Mutational analysis of a minibinder against an oxidoreductase gamma subunit

Target, the gamma subunit of a Coprothermobacter enzyme from the family of pyruvate:ferredoxin and related 2-oxoacid:ferredoxin oxidoreductases: MRREVYIVGSGGQGVVLMGALLAEAYALKNWNVVQTVVYDAAQRGGLARAEVVMSDTEIYYPKVRKADVVVAFSSDALPGAKSKMNGHTVILADESLRDKGVESLGFKVVYVPFERWAREELHSARVMNMVALGYCLKTLGDISLEEVEMALKERFKGDLFKLNMAAVKIGLEASEF

Starting minibinder, 68 residues: HETYRLYFHVSEDGEVRFLADEDEFMEAAEGEGVAISFSVRTEAAADAIVEQENEGYDPRAKVNLRRR

This is the structural model for those sequences.
Amino acid sequence: MRREVYIVGSGGQGVVLMGALLAEAYALKNWNVVQTVVYDAAQRGGLARAEVVMSDTEIYYPKVRKADVVVAFSSDALPGAKSKMNGHTVILADESLRDKGVESLGFKVVYVPFERWAREELHSARVMNMVALGYCLKTLGDISLEEVEMALKERFKGDLFKLNMAAVKIGLEASEF
Amino acid sequence: HETYRLYFHVSEDGEVRFLADEDEFMEAAEGEGVAISFSVRTEAAADAIVEQENEGYDPRAKVNLRRR
């Protein structure tokens, strides 16, 4: 079994951290994992792209070929990712991108209120990446709540753990759109 | 099981730098070039990943995959 996830966003939207925790959740499940990050500082605010590959067998090619899931916090990098998508790809786009041409790429799009849920339920828009992590894990279907909790405990302590875990739970427990 | 966990960075001019831990990876990932993090079960897989990103580099700069 191989899972491929492509994450895009601006600097400060937690793309790299989301990718790292996604990879760690699978690593704790004894899957092989690779994350590759490119950051384009030439864009205003920066543009981060993370490719996360996870497999219960050996990984010989460490980059996304055809993503199972694309997570988008920004629309700017999505056209460039088109070659990494196919008919099985689901784009999980923050709802703020609804009118930004994402649907014109020709792939399945699900709009999810990652930022709004983080802001309204947890009073911290900064954990929108953890809401997205939870929703992505639910979409992939391989990782339990307990397994993602173990990954978060390695990185967050105290109140930071509680906040980020609550954000992940919102995404994990969300209804399908 | 033992795993080979490694962090490295490849600059825009192709220079490979091995990173000590995830904190250094997170810092490198916000800069130019490409930052790579992996955890794999075999040395052959680890070598293959480094070699693909280290294309064109001096092989004497190989990574010690068992230390960290």

The site centred on the target strand from Asn32 to Tyr39. Binder strand 3 paired with it through backbone hydrogen bonds from Ala35, Ser37 and Ser39 to target Val37, Gln35 and Val33, respectively. Binder helix 1 laid Phe25, Met26 and Ala29 against a largely hydrophobic patch around target Val16, while helix 2 lay beside the target loop spanning Asp56 to Lys63. Binder Arg5 and Glu22 formed salt bridges with target Glu24 and Arg155.

All structures and binding outcomes here were computed, and none was measured experimentally. Each mutant was made from, and compared with, the best design so far, called the template. All mutations were in the binder.

1. Phe38 to Leu (strand 3) with Ala48 to Arg (helix 2) improved predicted binding. Leu38 rested on target Val34, as Phe had. Whereas Ala48 had lacked a steady contact, Arg48 formed a salt bridge with target Glu58, hydrogen-bonded to the Ile59 and Tyr60 backbone, and packed against Tyr60. These gains plausibly outweighed the loss of binder Thr42's hydrogen bond to target Glu58 and binder Gln52's packing on target Pro62, although neither mutation was tested alone. Both entered the template.

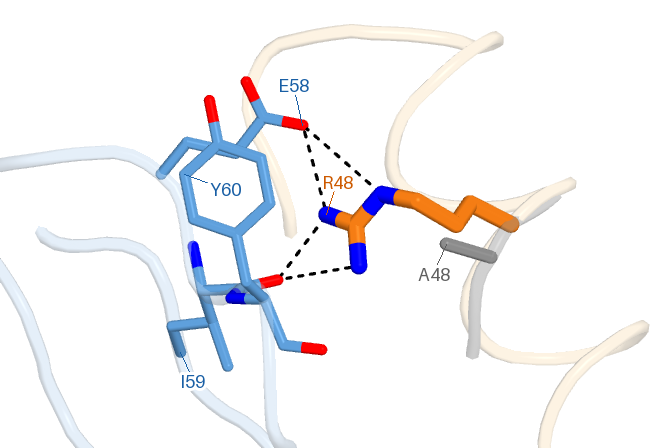
Ala48 to Arg beside target Glu58, Ile59 and Tyr60, with the old side chain gray, the new one orange and target residues blue. These views use one predicted model apiece and draw its polar contacts as dashes; only those that persist from model to model count as bonds in the text.

2. Val34 to Phe with Leu38 to Met, both in strand 3, ranked far worse. Met38 kept the contact with target Val34, but Phe34 only grazed target Thr36 to Val38, where valine had packed against Val38. The ring may have fitted poorly, though Met38 could also have contributed.

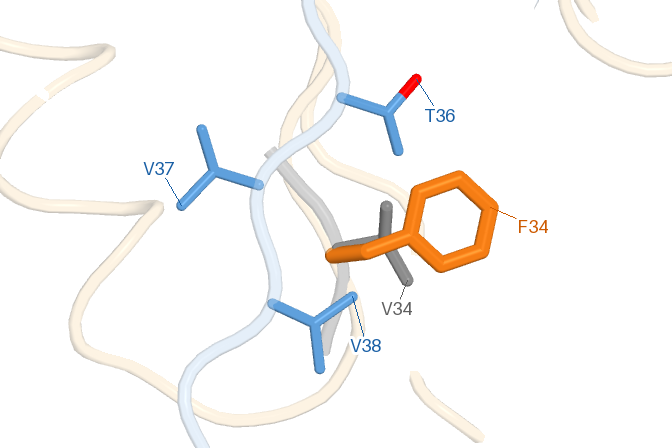
Val34 to Phe near target Thr36, Val37 and Val38.

3. Ile36 to Val (strand 3) left predicted binding essentially unchanged. The shorter side chain gave up close packing on target Thr36, suggesting that this contact contributed little. The template retained Ile36.

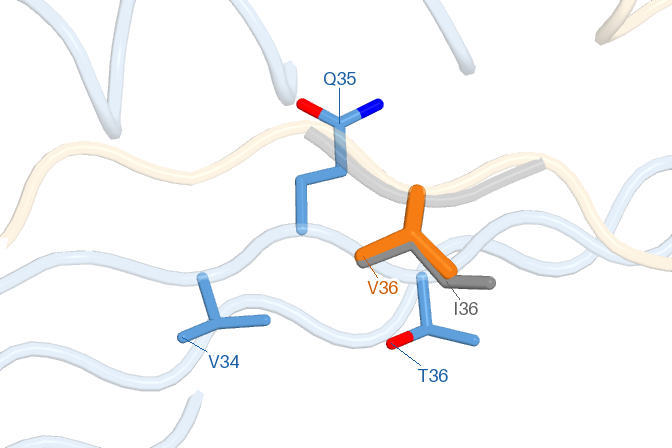
Ile36 to Val opposite target Val34, Gln35 and Thr36.

4. Glu30 to Tyr (helix 1) with Gln52 to Lys (helix 2) ranked about level with the template. Glu30 had only brushed target Tyr39, whereas Tyr30 packed against it and Val16. Lys52 exchanged glutamine's hydrogen bond to the target Tyr60 backbone for packing on Pro62. The effects may have been small or offsetting, and neither mutation was kept.

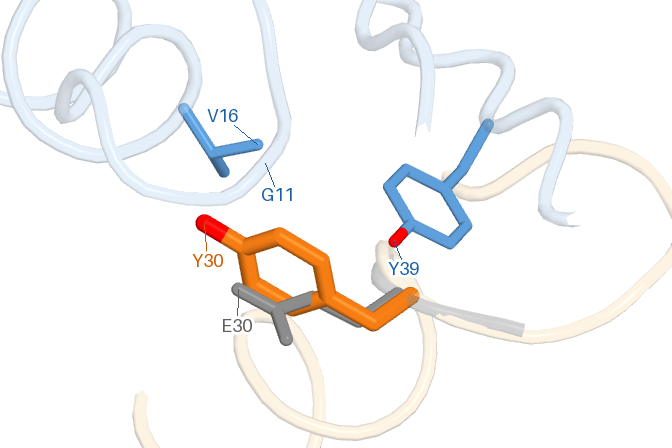
Glu30 to Tyr with target Gly11, Val16 and Tyr39.

5. With Val34 to Ile (strand 3) and Arg48 to Leu (helix 2), computed binding fell sharply. No reliable complex was predicted. Leucine could not reproduce arginine's polar bonds to the target loop, and isoleucine added bulk beside target Val38, so either could have been responsible.

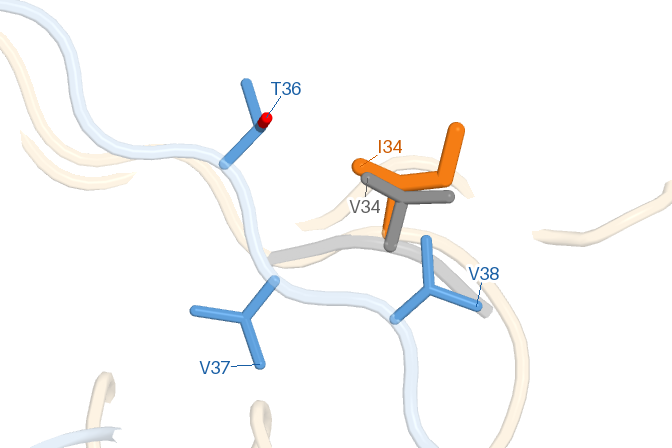
Val34 to Ile near target Thr36, Val37 and Val38.

6. Arg5 to Tyr (strand 1) with Glu30 to Asp (helix 1) came out far behind in the prediction. Tyr5 packed on target Val33 but forfeited the salt bridge to Glu24, while Asp30, like Glu, hardly reached target Tyr39. Elsewhere, the hydrogen bonds of binder Ser39 and Arg41 shifted, Arg48 lost its salt bridge, and Ile49 left target Pro62. The disturbance thus appeared to spread across the interface.

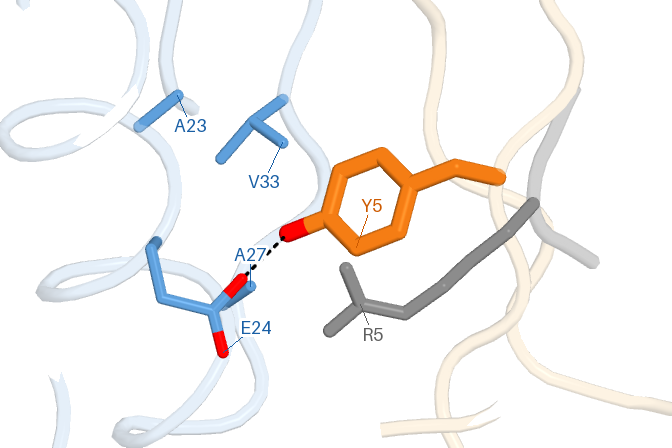
Arg5 to Tyr among target Ala23, Glu24, Ala27 and Val33.

7. Ile36 to Val (strand 3) with Arg48 to Gly (helix 2) greatly reduced predicted binding, and the binder could not be placed with confidence. Because Val36 alone had been neutral, Gly48 was the likely cause. Glycine removed the side chain that gripped target Glu58 to Tyr60, and it also tends to destabilize helices.

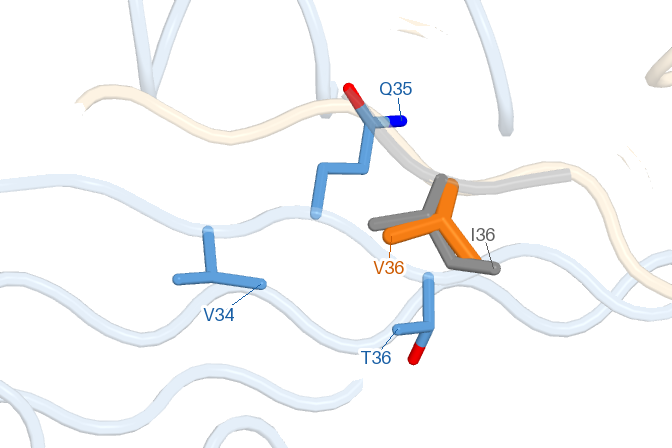
Ile36 to Val beside target Val34, Gln35 and Thr36.

8. Ala35 to Trp with Leu38 to Pro, both in strand 3, ranked far worse and gave no dependable binding geometry. Proline lacks an amide hydrogen and distorts strands, while tryptophan placed a large ring where the binder backbone had paired with target Val37. Either might have disrupted the shared sheet.

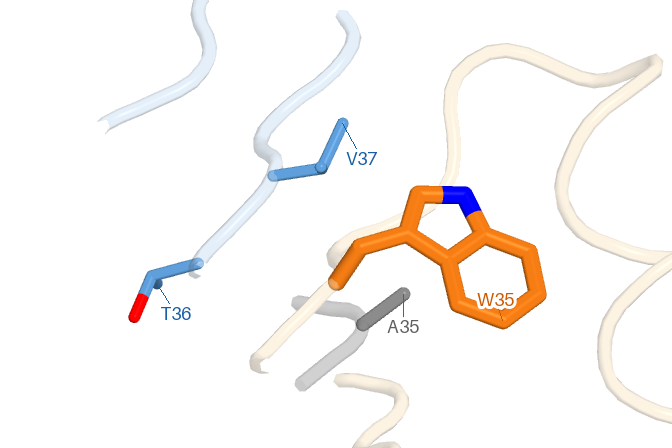
Ala35 to Trp near target Thr36 and Val37, with the mutant overlaid on the template's pose.

9. Computed binding dropped steeply for Arg5 to Gln (strand 1) with Glu30 to Asp (helix 1). Neutral Gln5 scarcely reached target Glu24, and Asp30 remained marginal to target Tyr39. As in mutant 6, the lost salt bridge offered an explanation. However, both mutants also carried Asp30, a poor helix former, so Arg5's role was not isolated.

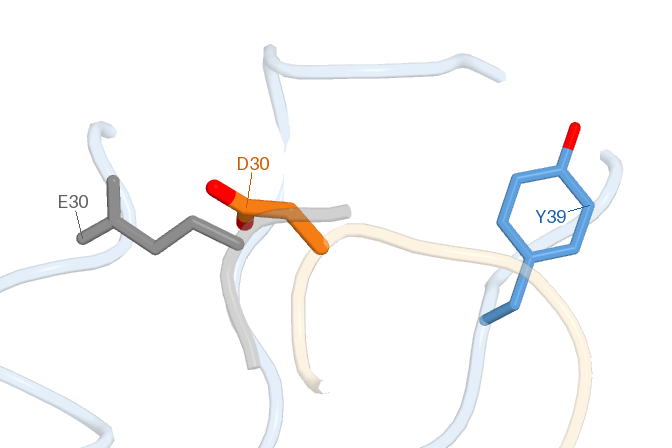
Glu30 to Asp next to target Tyr39.

10. Glu15 to Arg (strand 2) ranked better. Neither side chain touched the target consistently, so the contacts did not explain the gain; an effect on overall charge or on the binder's fold was possible. Arg15 was carried forward.

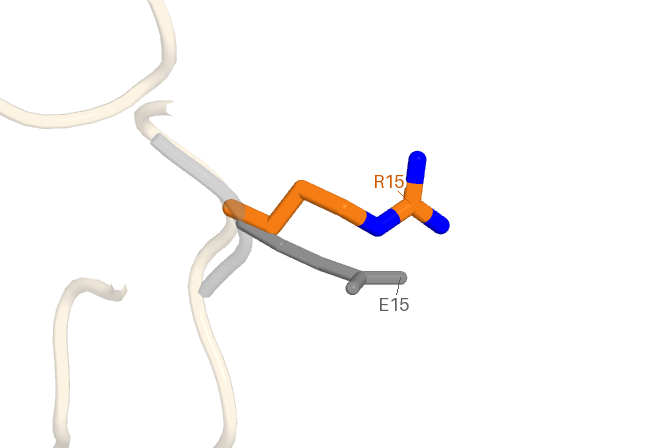
Glu15 to Arg, with no target residue close enough to draw.

11. Computed binding went up with Thr3 to Arg (N-terminal loop) and Glu30 to Leu (helix 1). Thr3 had only skimmed target Asn30, but Arg3 hydrogen-bonded to it and to the Trp31 backbone, and packed on Ala27. Leu30 settled against target Gly12, Gln13 and Tyr39, a surface that probably suited a nonpolar side chain better than a carboxylate. Binder Val40 also regained packing on target Asn32. Both mutations joined the template, their separate contributions unresolved.

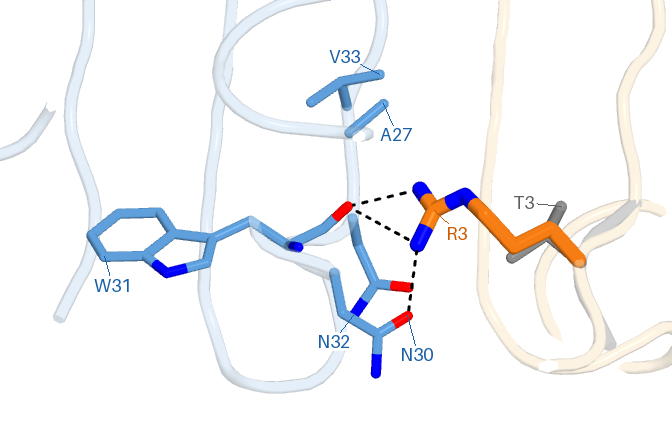
Thr3 to Arg with target Ala27 and Asn30 to Val33.

12. Gly33 to Ile (the loop before strand 3) with Arg48 to Met (helix 2) ranked far worse, leaving the binder's position uncertain. Methionine offered length without the charge to pair with target Glu58. Isoleucine may also have strained the loop, where glycine had made only glancing contact with target Val37 and Val38.

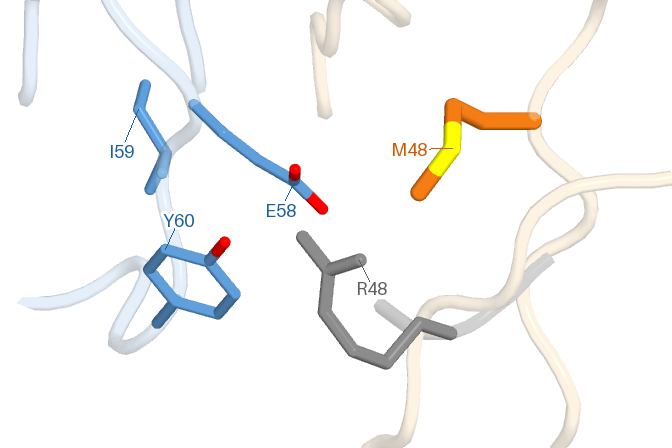
Arg48 to Met beside target Glu58, Ile59 and Tyr60, overlaid on the template's pose.

13. Predicted binding was much reduced by Leu38 to Arg (strand 3) with Arg48 to Tyr (helix 2). No convincing complex emerged. The pair put a charge where leucine had covered hydrophobic target Val34 and removed the charge facing target Glu58, and both changes were plausibly unfavorable.

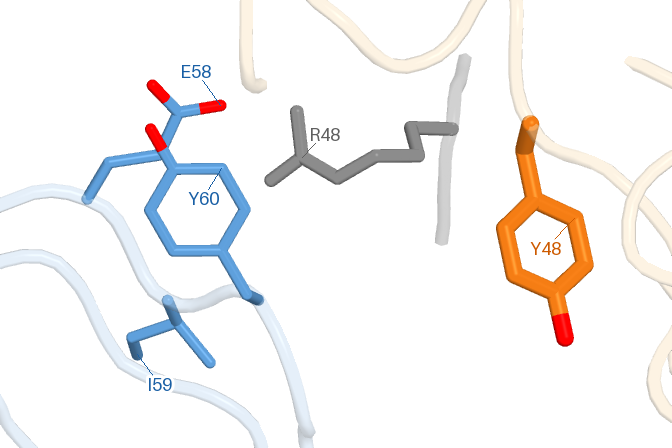
Arg48 to Tyr beside target Glu58, Ile59 and Tyr60, overlaid on the template's pose.

14. Ala35 to Arg (strand 3) with Arg48 to Lys (helix 2) came out behind in the prediction. Arg35 preserved the backbone bond to target Val37, but binder Phe25, Ala29 and Leu30 each lost a packing contact, perhaps because its bulk displaced helix 1. Lys48 only brushed target Tyr60 and made no salt bridge, suggesting that positive charge alone could not replace arginine's guanidinium group.

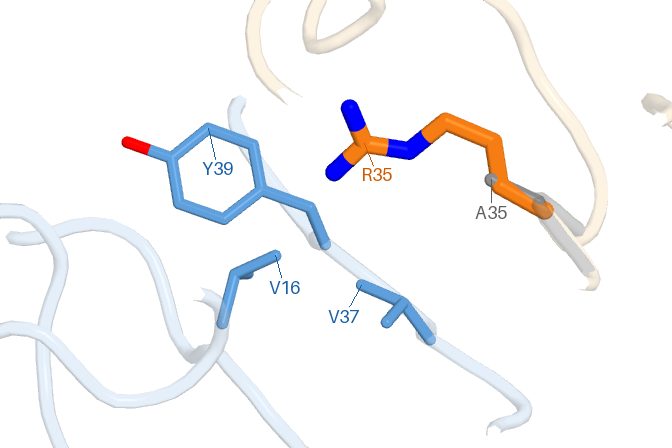
Ala35 to Arg near target Val16, Val37 and Tyr39.

15. Val40 to Ala (strand 3) lowered computed binding. Alanine kept little of valine's packing against target Asn32, and neighbouring binder Arg41 lost its hydrogen bond to the target Asn30 backbone. Binder Leu30 and Ile36 also lost packing, which new contacts from Arg3 and Ile49 apparently did not offset. Valine's larger, strand-favoring side chain may have steadied this end of the sheet.

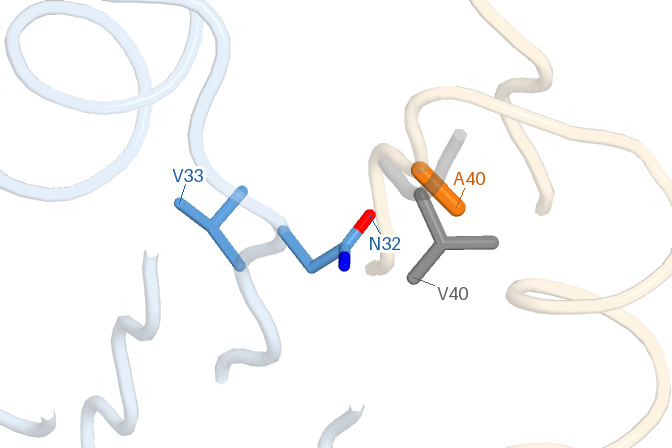
Val40 to Ala opposite target Asn32 and Val33.

16. Leu30 to Tyr (helix 1) made no appreciable difference to predicted binding. Tyrosine still packed on target Tyr39 but traded Gly12 and Gln13 for Gly11 and Val16, so this surface seemed to accept either side chain. The template retained Leu30.

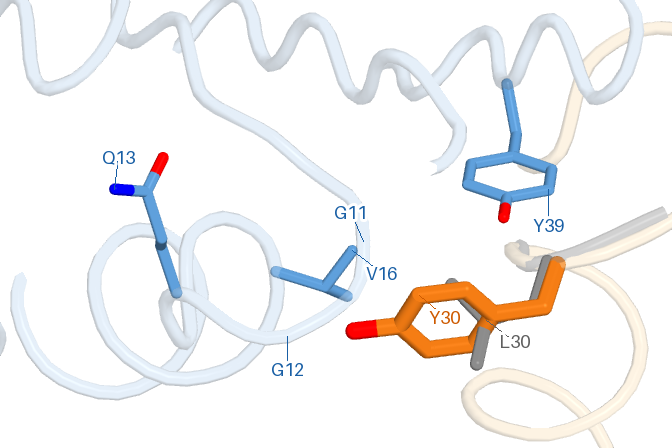
Leu30 to Tyr among target Gly11, Gly12, Gln13, Val16 and Tyr39.

17. Phe25 to Val (helix 1) with Arg41 to Val (the loop after strand 3) ranked far worse, with no trustworthy placement of the binder. The pair removed a ring that had covered target Val16 and Gln35, and a side chain that had hydrogen-bonded to the target Asn30 and Asp56 backbone. Either loss could have mattered.

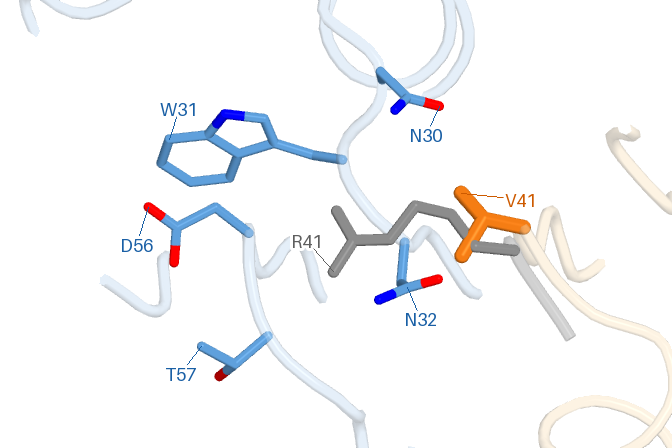
Arg41 to Val near target Asn30, Trp31, Asn32, Asp56 and Thr57, overlaid on the template's pose.

Mutant 11 was the best design overall, carrying Thr3 to Arg, Glu15 to Arg, Glu30 to Leu, Phe38 to Leu and Ala48 to Arg. It ranked far better than the starting design, and its interface was predicted with confidence.

Final sequence: HERYRLYFHVSEDGRVRFLADEDEFMEAALGEGVAISLSVRTEAAADRIVEQENEGYDPRAKVNLRRR

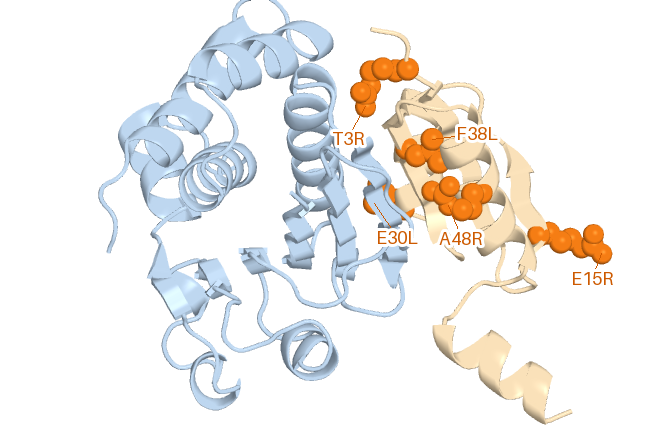
The final complex, with the target pale blue, the binder pale orange and side chains that differ from the start as orange spheres.

Overall, the predictions favored a binder strand paired with target Val33 to Val37 through positions 35, 37 and 39, with small Ala35 and nonpolar Val34, Leu38 and Val40. Position 36 accepted Ile or Val. The patch around target Val16 and Tyr39 was served by binder Phe25, Met26, Ala29 and either Leu or Tyr at 30.

Around this core, the predictions favored long, positively charged side chains: binder Arg48 at target Glu58 to Tyr60, Arg5 at Glu24, and Arg3 and Arg41 around Asn30. Binder Arg15 helped without a steady contact. The predictions disfavored shrinking Val40 and, less certainly because these mutations came in pairs, replacing Arg5 or Arg48, reducing Phe25 or Arg41 to Val, adding bulk at 33 to 35, placing Asp at 30, or placing Pro or Arg at 38.